Minibinder variants against a Telluria group PEP-CTERM protein

The target is a PEP-CTERM sorting domain-containing protein from the Telluria group of bacteria. Its site spans strands and neighbouring loops, with a hydrophobic patch bordered by arginines and a cluster of acidic residues.

Target sequence: MNTIWKSVVLALAFSAASANATTYTLHNDVGNGTVTGSYPNFTLTGANGIGARVSLTSYTGVIDSEQLLSFNYTYTSYDEDGADFDPAGYMLNGQMHQLSPVNIYGPITTNGSVSLALHSGDNFGWYVRSMDSQLGAATLTVSATVSAVPEPATYAMLLAGLSLLGVAARRKRMAA

Starting binder, 67 residues: DVYAEVLKVLESELSPEEAQEAFDHFLEVVEMQAELANLPPGGPYSPEFILAAFEKYILMMIRRARR

Computed backbone of the complex, before any changes:
Amino acid sequence: MNTIWKSVVLALAFSAASANATTYTLHNDVGNGTVTGSYPNFTLTGANGIGARVSLTSYTGVIDSEQLLSFNYTYTSYDEDGADFDPAGYMLNGQMHQLSPVNIYGPITTNGSVSLALHSGDNFGWYVRSMDSQLGAATLTVSATVSAVPEPATYAMLLAGLSLLGVAARRKRMAA
Amino acid sequence: DVYAEVLKVLESELSPEEAQEAFDHFLEVVEMQAELANLPPGGPYSPEFILAAFEKYILMMIRRARR
Repeated sequence: MNTIWKSVVLALAFSAASANATTYTLHNDVGNGTVTGSYPNFTLTGANGIGARVSLTSYTGVIDSEQLLSFNYTYTSYDEDGADFDPAGYMLNGQMHQLSPVNIYGPITTNGSVSLALHSGDNFGWYVRSMDSQLGAATLTVSATVSAVPEPATYAMLLAGLSLLGVAARRKRMAA
Repeated sequence: DVYAEVLKVLESELSPEEAQEAFDHFLEVVEMQAELANLPPGGPYSPEFILAAFEKYILMMIRRARR
């Protein structure tokens, strides 16, 4: 009995660990943007020196488990015309969430933190855009932490099961 | 039609080749601004939105030209 239970616990723990392996991939839609390091600790650098073009540098993946993602970020713009030309942030299911400041003239560094509940199948990642891909690339440095979350349906089934056991126990007592 | 007016403005300041290059770059800026505002790609966009994107584009051109 103890050997069987130890094997079940190990298999469940092994399965849970593998369920949190999201792969993030660098994409350049125009330009020469880069990622230094890799999730969960990386720096995304936008395109620069490619002529006057709008560029997108993103580091994205498909979320493969229910998870709570928290990350700290540092945004740096070297553009002397301001950060509005190099917006950066995160993307969730095709929706852009800008983290970089607006209406700022000259180079700037800002930081912050974000917490998200992500679901299996979500398209998620980080981006650096540039309006003209010149005068210095912006960077977004990220340090992320993830924890696994049981699915809400799993909690509902457990609660339903416990409720059914309680009702059955009450019926047996009342009949007696 | 707002795009036609933007191109006319660019052609008044630039050679035909330069104006077309600037217009193509401006179209990219419109799509970037739409994306950041979570609007559908390819439009249609309101004249007000397009002109706001053009104002930002012109500001960029002026700042770059000062170099």

Every structure here is a prediction, and every judgement about binding is computed from those structures, with nothing measured.

The starting binder meets the site mainly through helices 2 and 3. Along helix 2, binder H25 and E28 lie against target A52 to V54, while binder V29, M32 and L36 cover a surface that includes target M131, P87 and Y127. Binder E35 pairs with target R129. On helix 3, binder K56 and M60 rest on target M131, and binder R63, R64 and the terminal R67 face the acidic cluster of target D79, E80, D81 and D132. Each variant is made from the parent sequence, meaning the best design so far, and all replacements are in the binder.

1. R67→K scores about level with the parent sequence, which is kept. At the binder's tail, arginine forms salt bridges with target E80 and D81 and leans on target L135. Lysine keeps the D81 bridge and still touches E80, but gives up the rest. Either positive side chain seems adequate at this acidic edge.

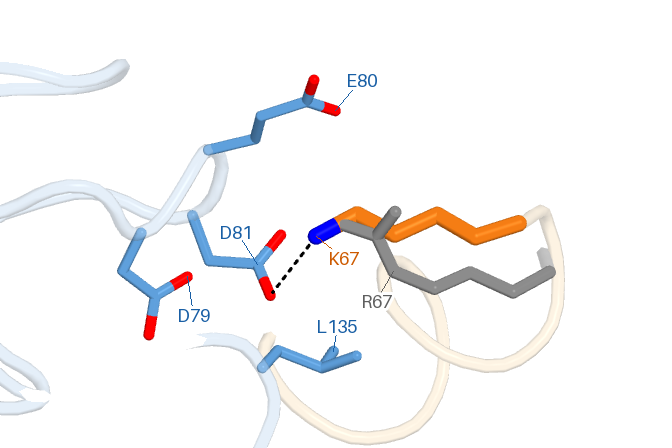
Binder R67→K beside target D79, E80, D81 and L135, with the old side chain gray, the new one orange and the target's residues blue. These views use one predicted model apiece and draw its polar contacts as dashes; the text follows the consensus of the predictions, so the two can differ.

2. H25→F with E35→N, both in helix 2, is less likely to bind, by the model, and is dropped. Phenylalanine stays against target A52 and R53, but cannot make histidine's hydrogen bond to the backbone of target M131. Asparagine still touches target M96, while the salt bridge to target R129 becomes a hydrogen bond. Helix 3 also trades contacts with target M131 and D132 for contacts with target D84. Either polar loss could explain the decline, and this variant cannot separate them.

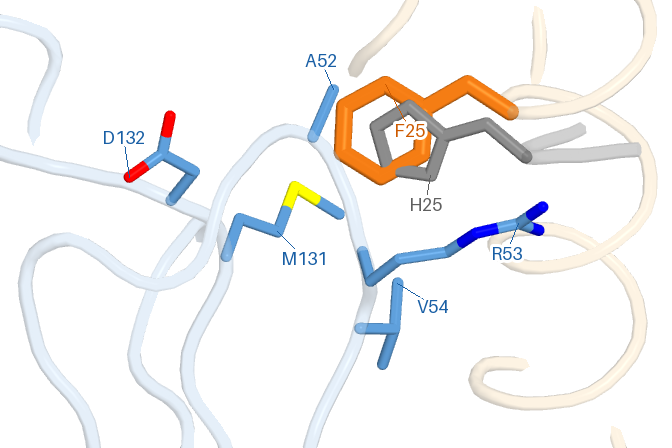
Binder H25→F with target A52, R53, V54, M131 and D132.

3. N38→P with Y57→V scores far below the parent sequence. Binder N38, in the loop after helix 2, lies against target Q95 and hydrogen-bonds to the backbone of target M96. Binder Y57, in helix 3, has no consistent target contact. The variant cannot be placed reliably on the target, so its contacts are unknown. Proline may distort the loop and remove a hydrogen bond, or the smaller, branched valine may unsettle helix 3. Neither replacement is kept.

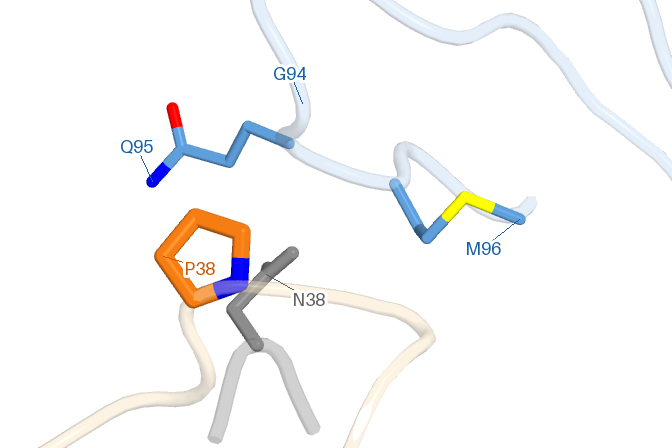
Binder N38→P, laid onto the parent's pose, near target G94, Q95 and M96.

4. E28→D with Y57→R leaves the modelled likelihood of binding about unchanged, and the parent sequence stays. In helix 2, glutamate reaches a salt bridge with target R53 and a hydrogen bond with the backbone of target V54. The shorter aspartate only rests against V54. Arginine at binder position 57 finds no lasting partner, and binder R63 leaves target F85. The polar contacts of E28 appear dispensable here, unless the second replacement offsets their loss.

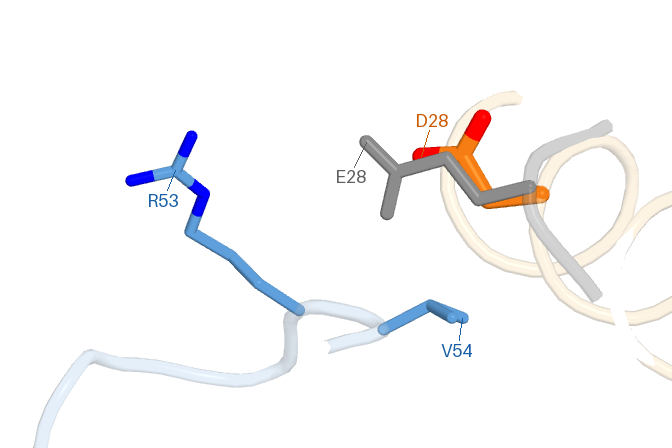
Binder E28→D next to target R53 and V54.

5. H25→N with E55→R scores below the parent sequence and is set aside. Asparagine only grazes target A52 and R53, losing histidine's contact with target D132 and its bond to the target M131 backbone. Binder M32 gains a contact with target S130. Binder position 55, in helix 3, engages the target in neither form. Loss of the ring at position 25 is the more visible explanation, though the charge reversal could also contribute.

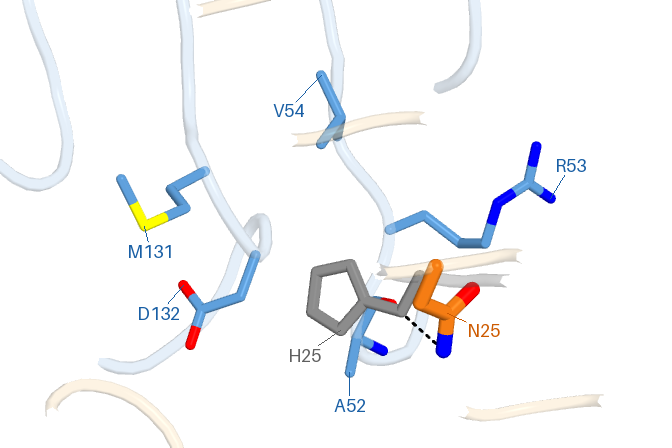
Binder H25→N among target A52, R53, V54, M131 and D132.

6. I50→V is about as likely to bind as the parent sequence, by the model, and is not carried forward. Neither side chain at this helix 3 position makes regular contact with the target. Removing a little bulk away from the interface seems to cost nothing appreciable.

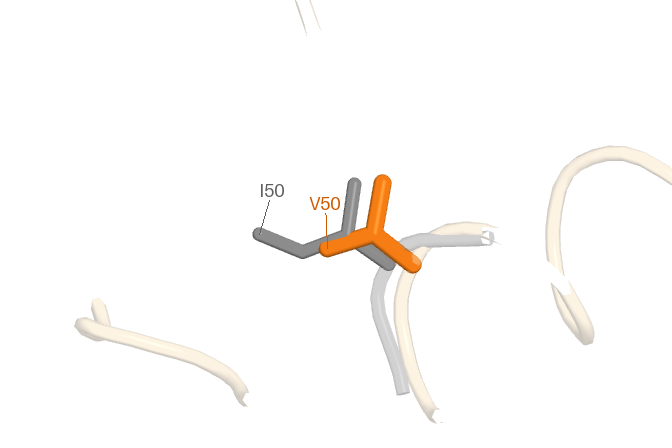
Binder I50→V, with no target residue near enough to draw.

7. With K56→L, the variant scores below the parent sequence, so lysine stays. Both side chains reach from helix 3 to target M131, and that contact does not explain the result. Nearby, binder M60 loses target D132, target F85 passes from binder R63 to R64, and binder R67 adds packing against target D81. One possibility is that a positive charge suits this acidic side of the site even without a direct salt bridge.

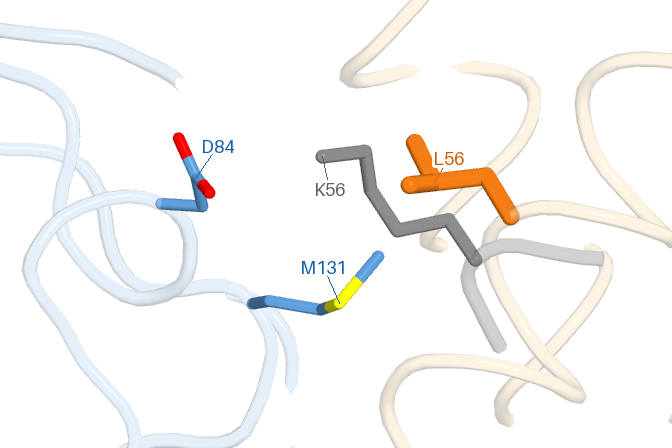
Binder K56→L beside target D84 and M131.

8. L36→N with R64→I is far less likely to bind, by the model, and is discarded. In the parent, binder L36 sits on target P87 and Y127, and binder R64 forms salt bridges with target D79, D81 and D132. No dependable arrangement of the complex emerges for the variant. It would put a polar amide on a hydrophobic surface and a hydrophobic branch among carboxylates, and either mismatch, or both, may be responsible.

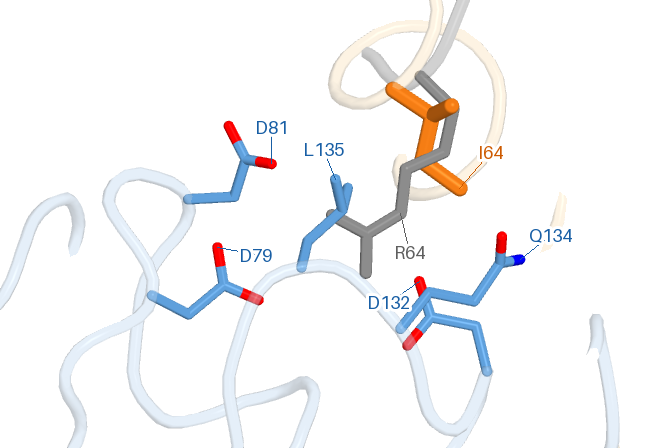
Binder R64→I with target D79, D81, D132, Q134 and L135.

9. R64→N scores on a par with the parent sequence, which stands. Asparagine exchanges the salt bridges of R64 for a hydrogen bond to target D132. Neighbouring binder R63 leaves target Y105 and the D81 backbone, and takes over the bridges to target D79, D81 and D132. The cluster still has an arginine, which probably explains why so little changes.

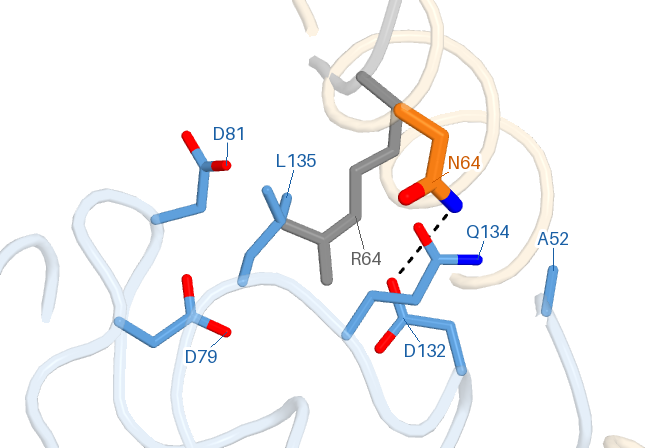
Binder R64→N near target D79, D81, D132, Q134 and L135.

10. R64→H makes no clear difference to the predicted chance of binding and is not adopted. Histidine hydrogen-bonds to target D132 and touches target Q134, while binder R63 again bridges target D79, D81 and D132. The aspartates appear to accept an arginine from more than one position on helix 3.

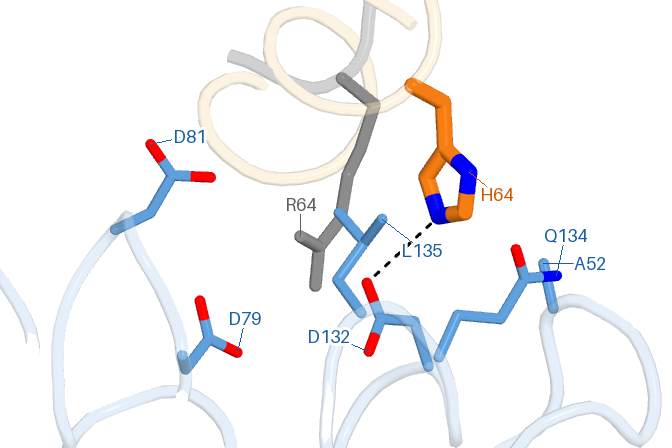
Binder R64→H near target D79, D81, D132, Q134 and L135.

11. E35→I with R63→Q scores below the parent sequence, and neither replacement is retained. Isoleucine still touches target M96 but cannot pair with target R129. Glutamine keeps the hydrogen bond to the target D81 backbone but no longer reaches target F85 or Y105. The cost may come from the lost salt bridge, the lost aromatic contacts or the reduced positive charge beside the acidic cluster.

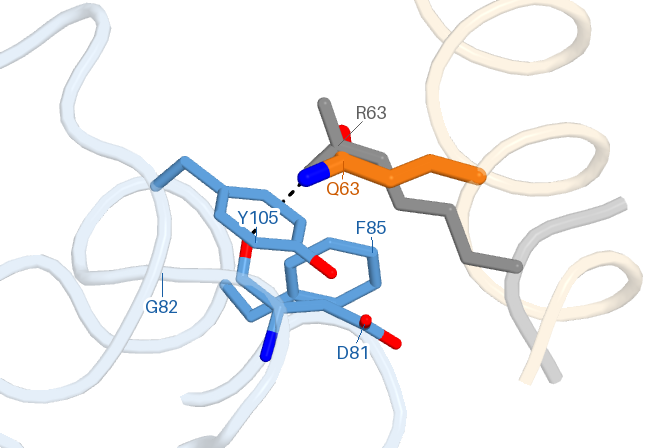
Binder R63→Q with target D81, G82, F85 and Y105.

12. H25→W with M61→I is more likely to bind, by the model, and becomes the parent sequence. Tryptophan keeps the hydrogen bond to the target M131 backbone and lies against target A52, M131 and D132. Like histidine, it combines a ring with an NH donor, whereas phenylalanine lacks the donor and asparagine the ring. Binder position 61, in helix 3, has no persistent target contact before or after. Elsewhere, binder K56 moves from target M131 to a salt bridge with target D84, and binder L36 gains target M96. Binder M60 loses target D132, and binder R63 loses its bond to the target D81 backbone. Tryptophan is a plausible source of the gain, but an indirect effect of isoleucine cannot be excluded.

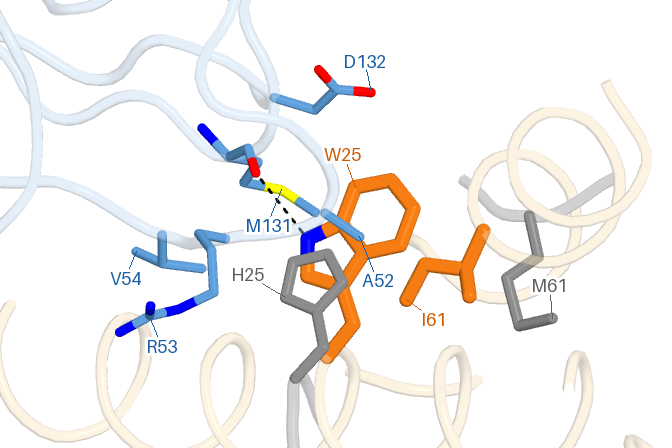
Binder H25→W and M61→I, with target A52, R53, V54, M131 and D132.

13. L36→F with K56→E scores far below the new parent sequence and is dropped. In the parent, binder L36 fits against target P87, M96 and Y127, and binder K56 pairs with target D84. The prediction for the variant is too uncertain to give contacts. Glutamate would be expected to repel D84, and phenylalanine may be too bulky for leucine's place, but their shares are unknown.

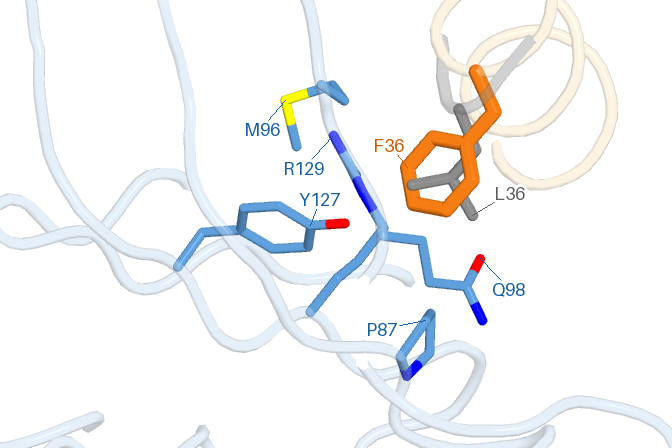
Binder L36→F among target P87, M96, Q98, Y127 and R129.

14. E28→G makes binding less likely, by the model, so glutamate stays. Glycine loses the salt bridge to target R53 and the bond to the target V54 backbone, and only brushes V54. Since aspartate is tolerated in variant 4 without those polar contacts, the cause may instead be lost packing, lost negative charge or glycine's tendency to loosen a helix.

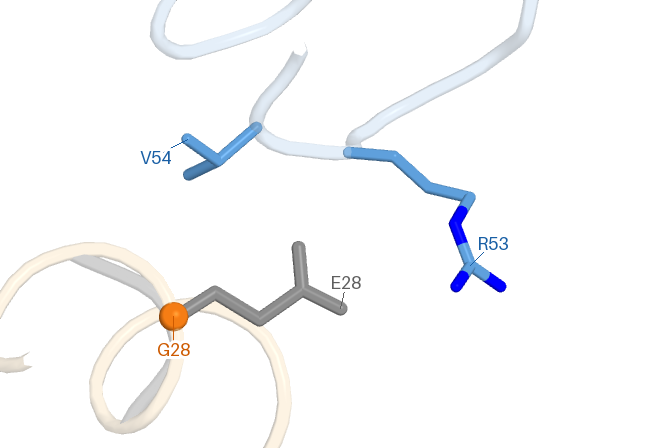
Binder E28→G next to target R53 and V54.

15. E21→H with E28→L, both in helix 2, scores far below the parent sequence, which is retained. In the parent, binder E21 only skims target A52, while binder E28 engages target R53 and V54. The model finds no trustworthy placement for the variant. Both replacements remove negative charge from the helix facing R53, which may matter, though neither is tested alone.

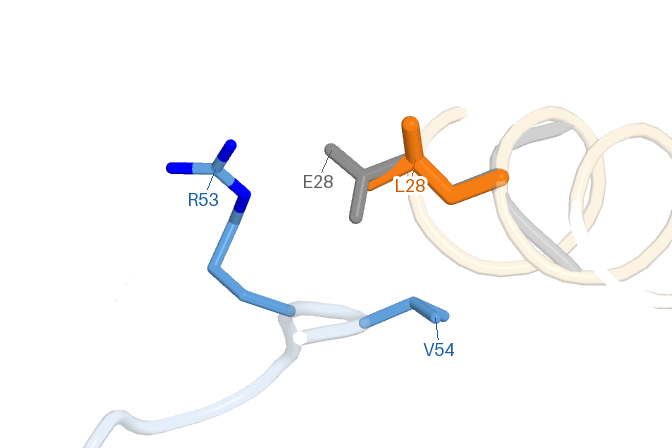
Binder E28→L, laid onto the parent's pose, beside target R53 and V54.

16. M60→R scores above the parent sequence and is carried forward. From helix 3, methionine touches target D81, F85 and M131. Arginine keeps the F85 contact and adds salt bridges to target D79, D81 and D132. Binder R64 gives up its bridge to target D79 and gains target Q134, while binder E28 and M32 lose packing against target R53 and P87, respectively. Arginine probably suits this spot because its long chain can lie on the aromatic ring while its charged tip meets the aspartates.

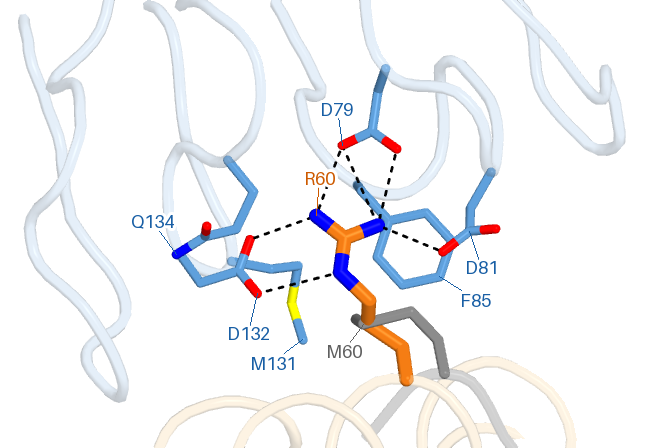
Binder M60→R with target D79, D81, F85, M131, D132 and Q134.

The best design overall is variant 16, which carries H25→W, M60→R and M61→I. By the model, it is far more likely to bind than the starting binder, and its interface is predicted with confidence.

Final binder sequence: DVYAEVLKVLESELSPEEAQEAFDWFLEVVEMQAELANLPPGGPYSPEFILAAFEKYILRIIRRARR

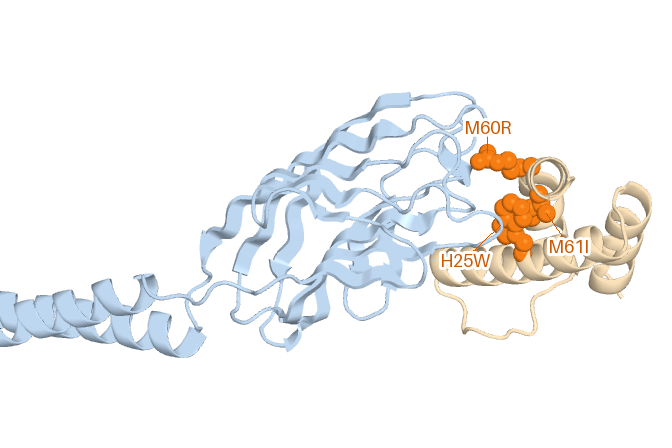
The whole final complex, with the target pale blue, the binder pale orange and the side chains that differ from the start as orange spheres.

On binder helix 2, the predictions favor a ring with a hydrogen-bond donor at position 25, reaching the target M131 backbone, and acidic side chains at 28 and 35, facing target R53 and R129. Hydrophobic binder V29, M32 and L36 cover target M131, V54, P87 and Y127, and binder N38 holds the target M96 backbone from the following loop. The preferences at 25, 35, 36 and 38 rest on paired replacements, and 29 and 32 are never varied.

On helix 3, they favor positive charge: lysine at 56 for target D84, and arginine at 60 for target D79, D81 and D132. In the final complex, binder Y57 also lies on target F85 and M131 and bonds to the target D84 backbone. Binder position 67 tolerates lysine, and 64 tolerates asparagine or histidine when R63 is there to take over. The predictions argue against glycine at 28 and loss of the positive charge at 56. With less certainty, they also argue against proline at 38, a polar or bulkier residue at 36, and hydrophobic side chains in place of the charged ones at 28, 35 and 64.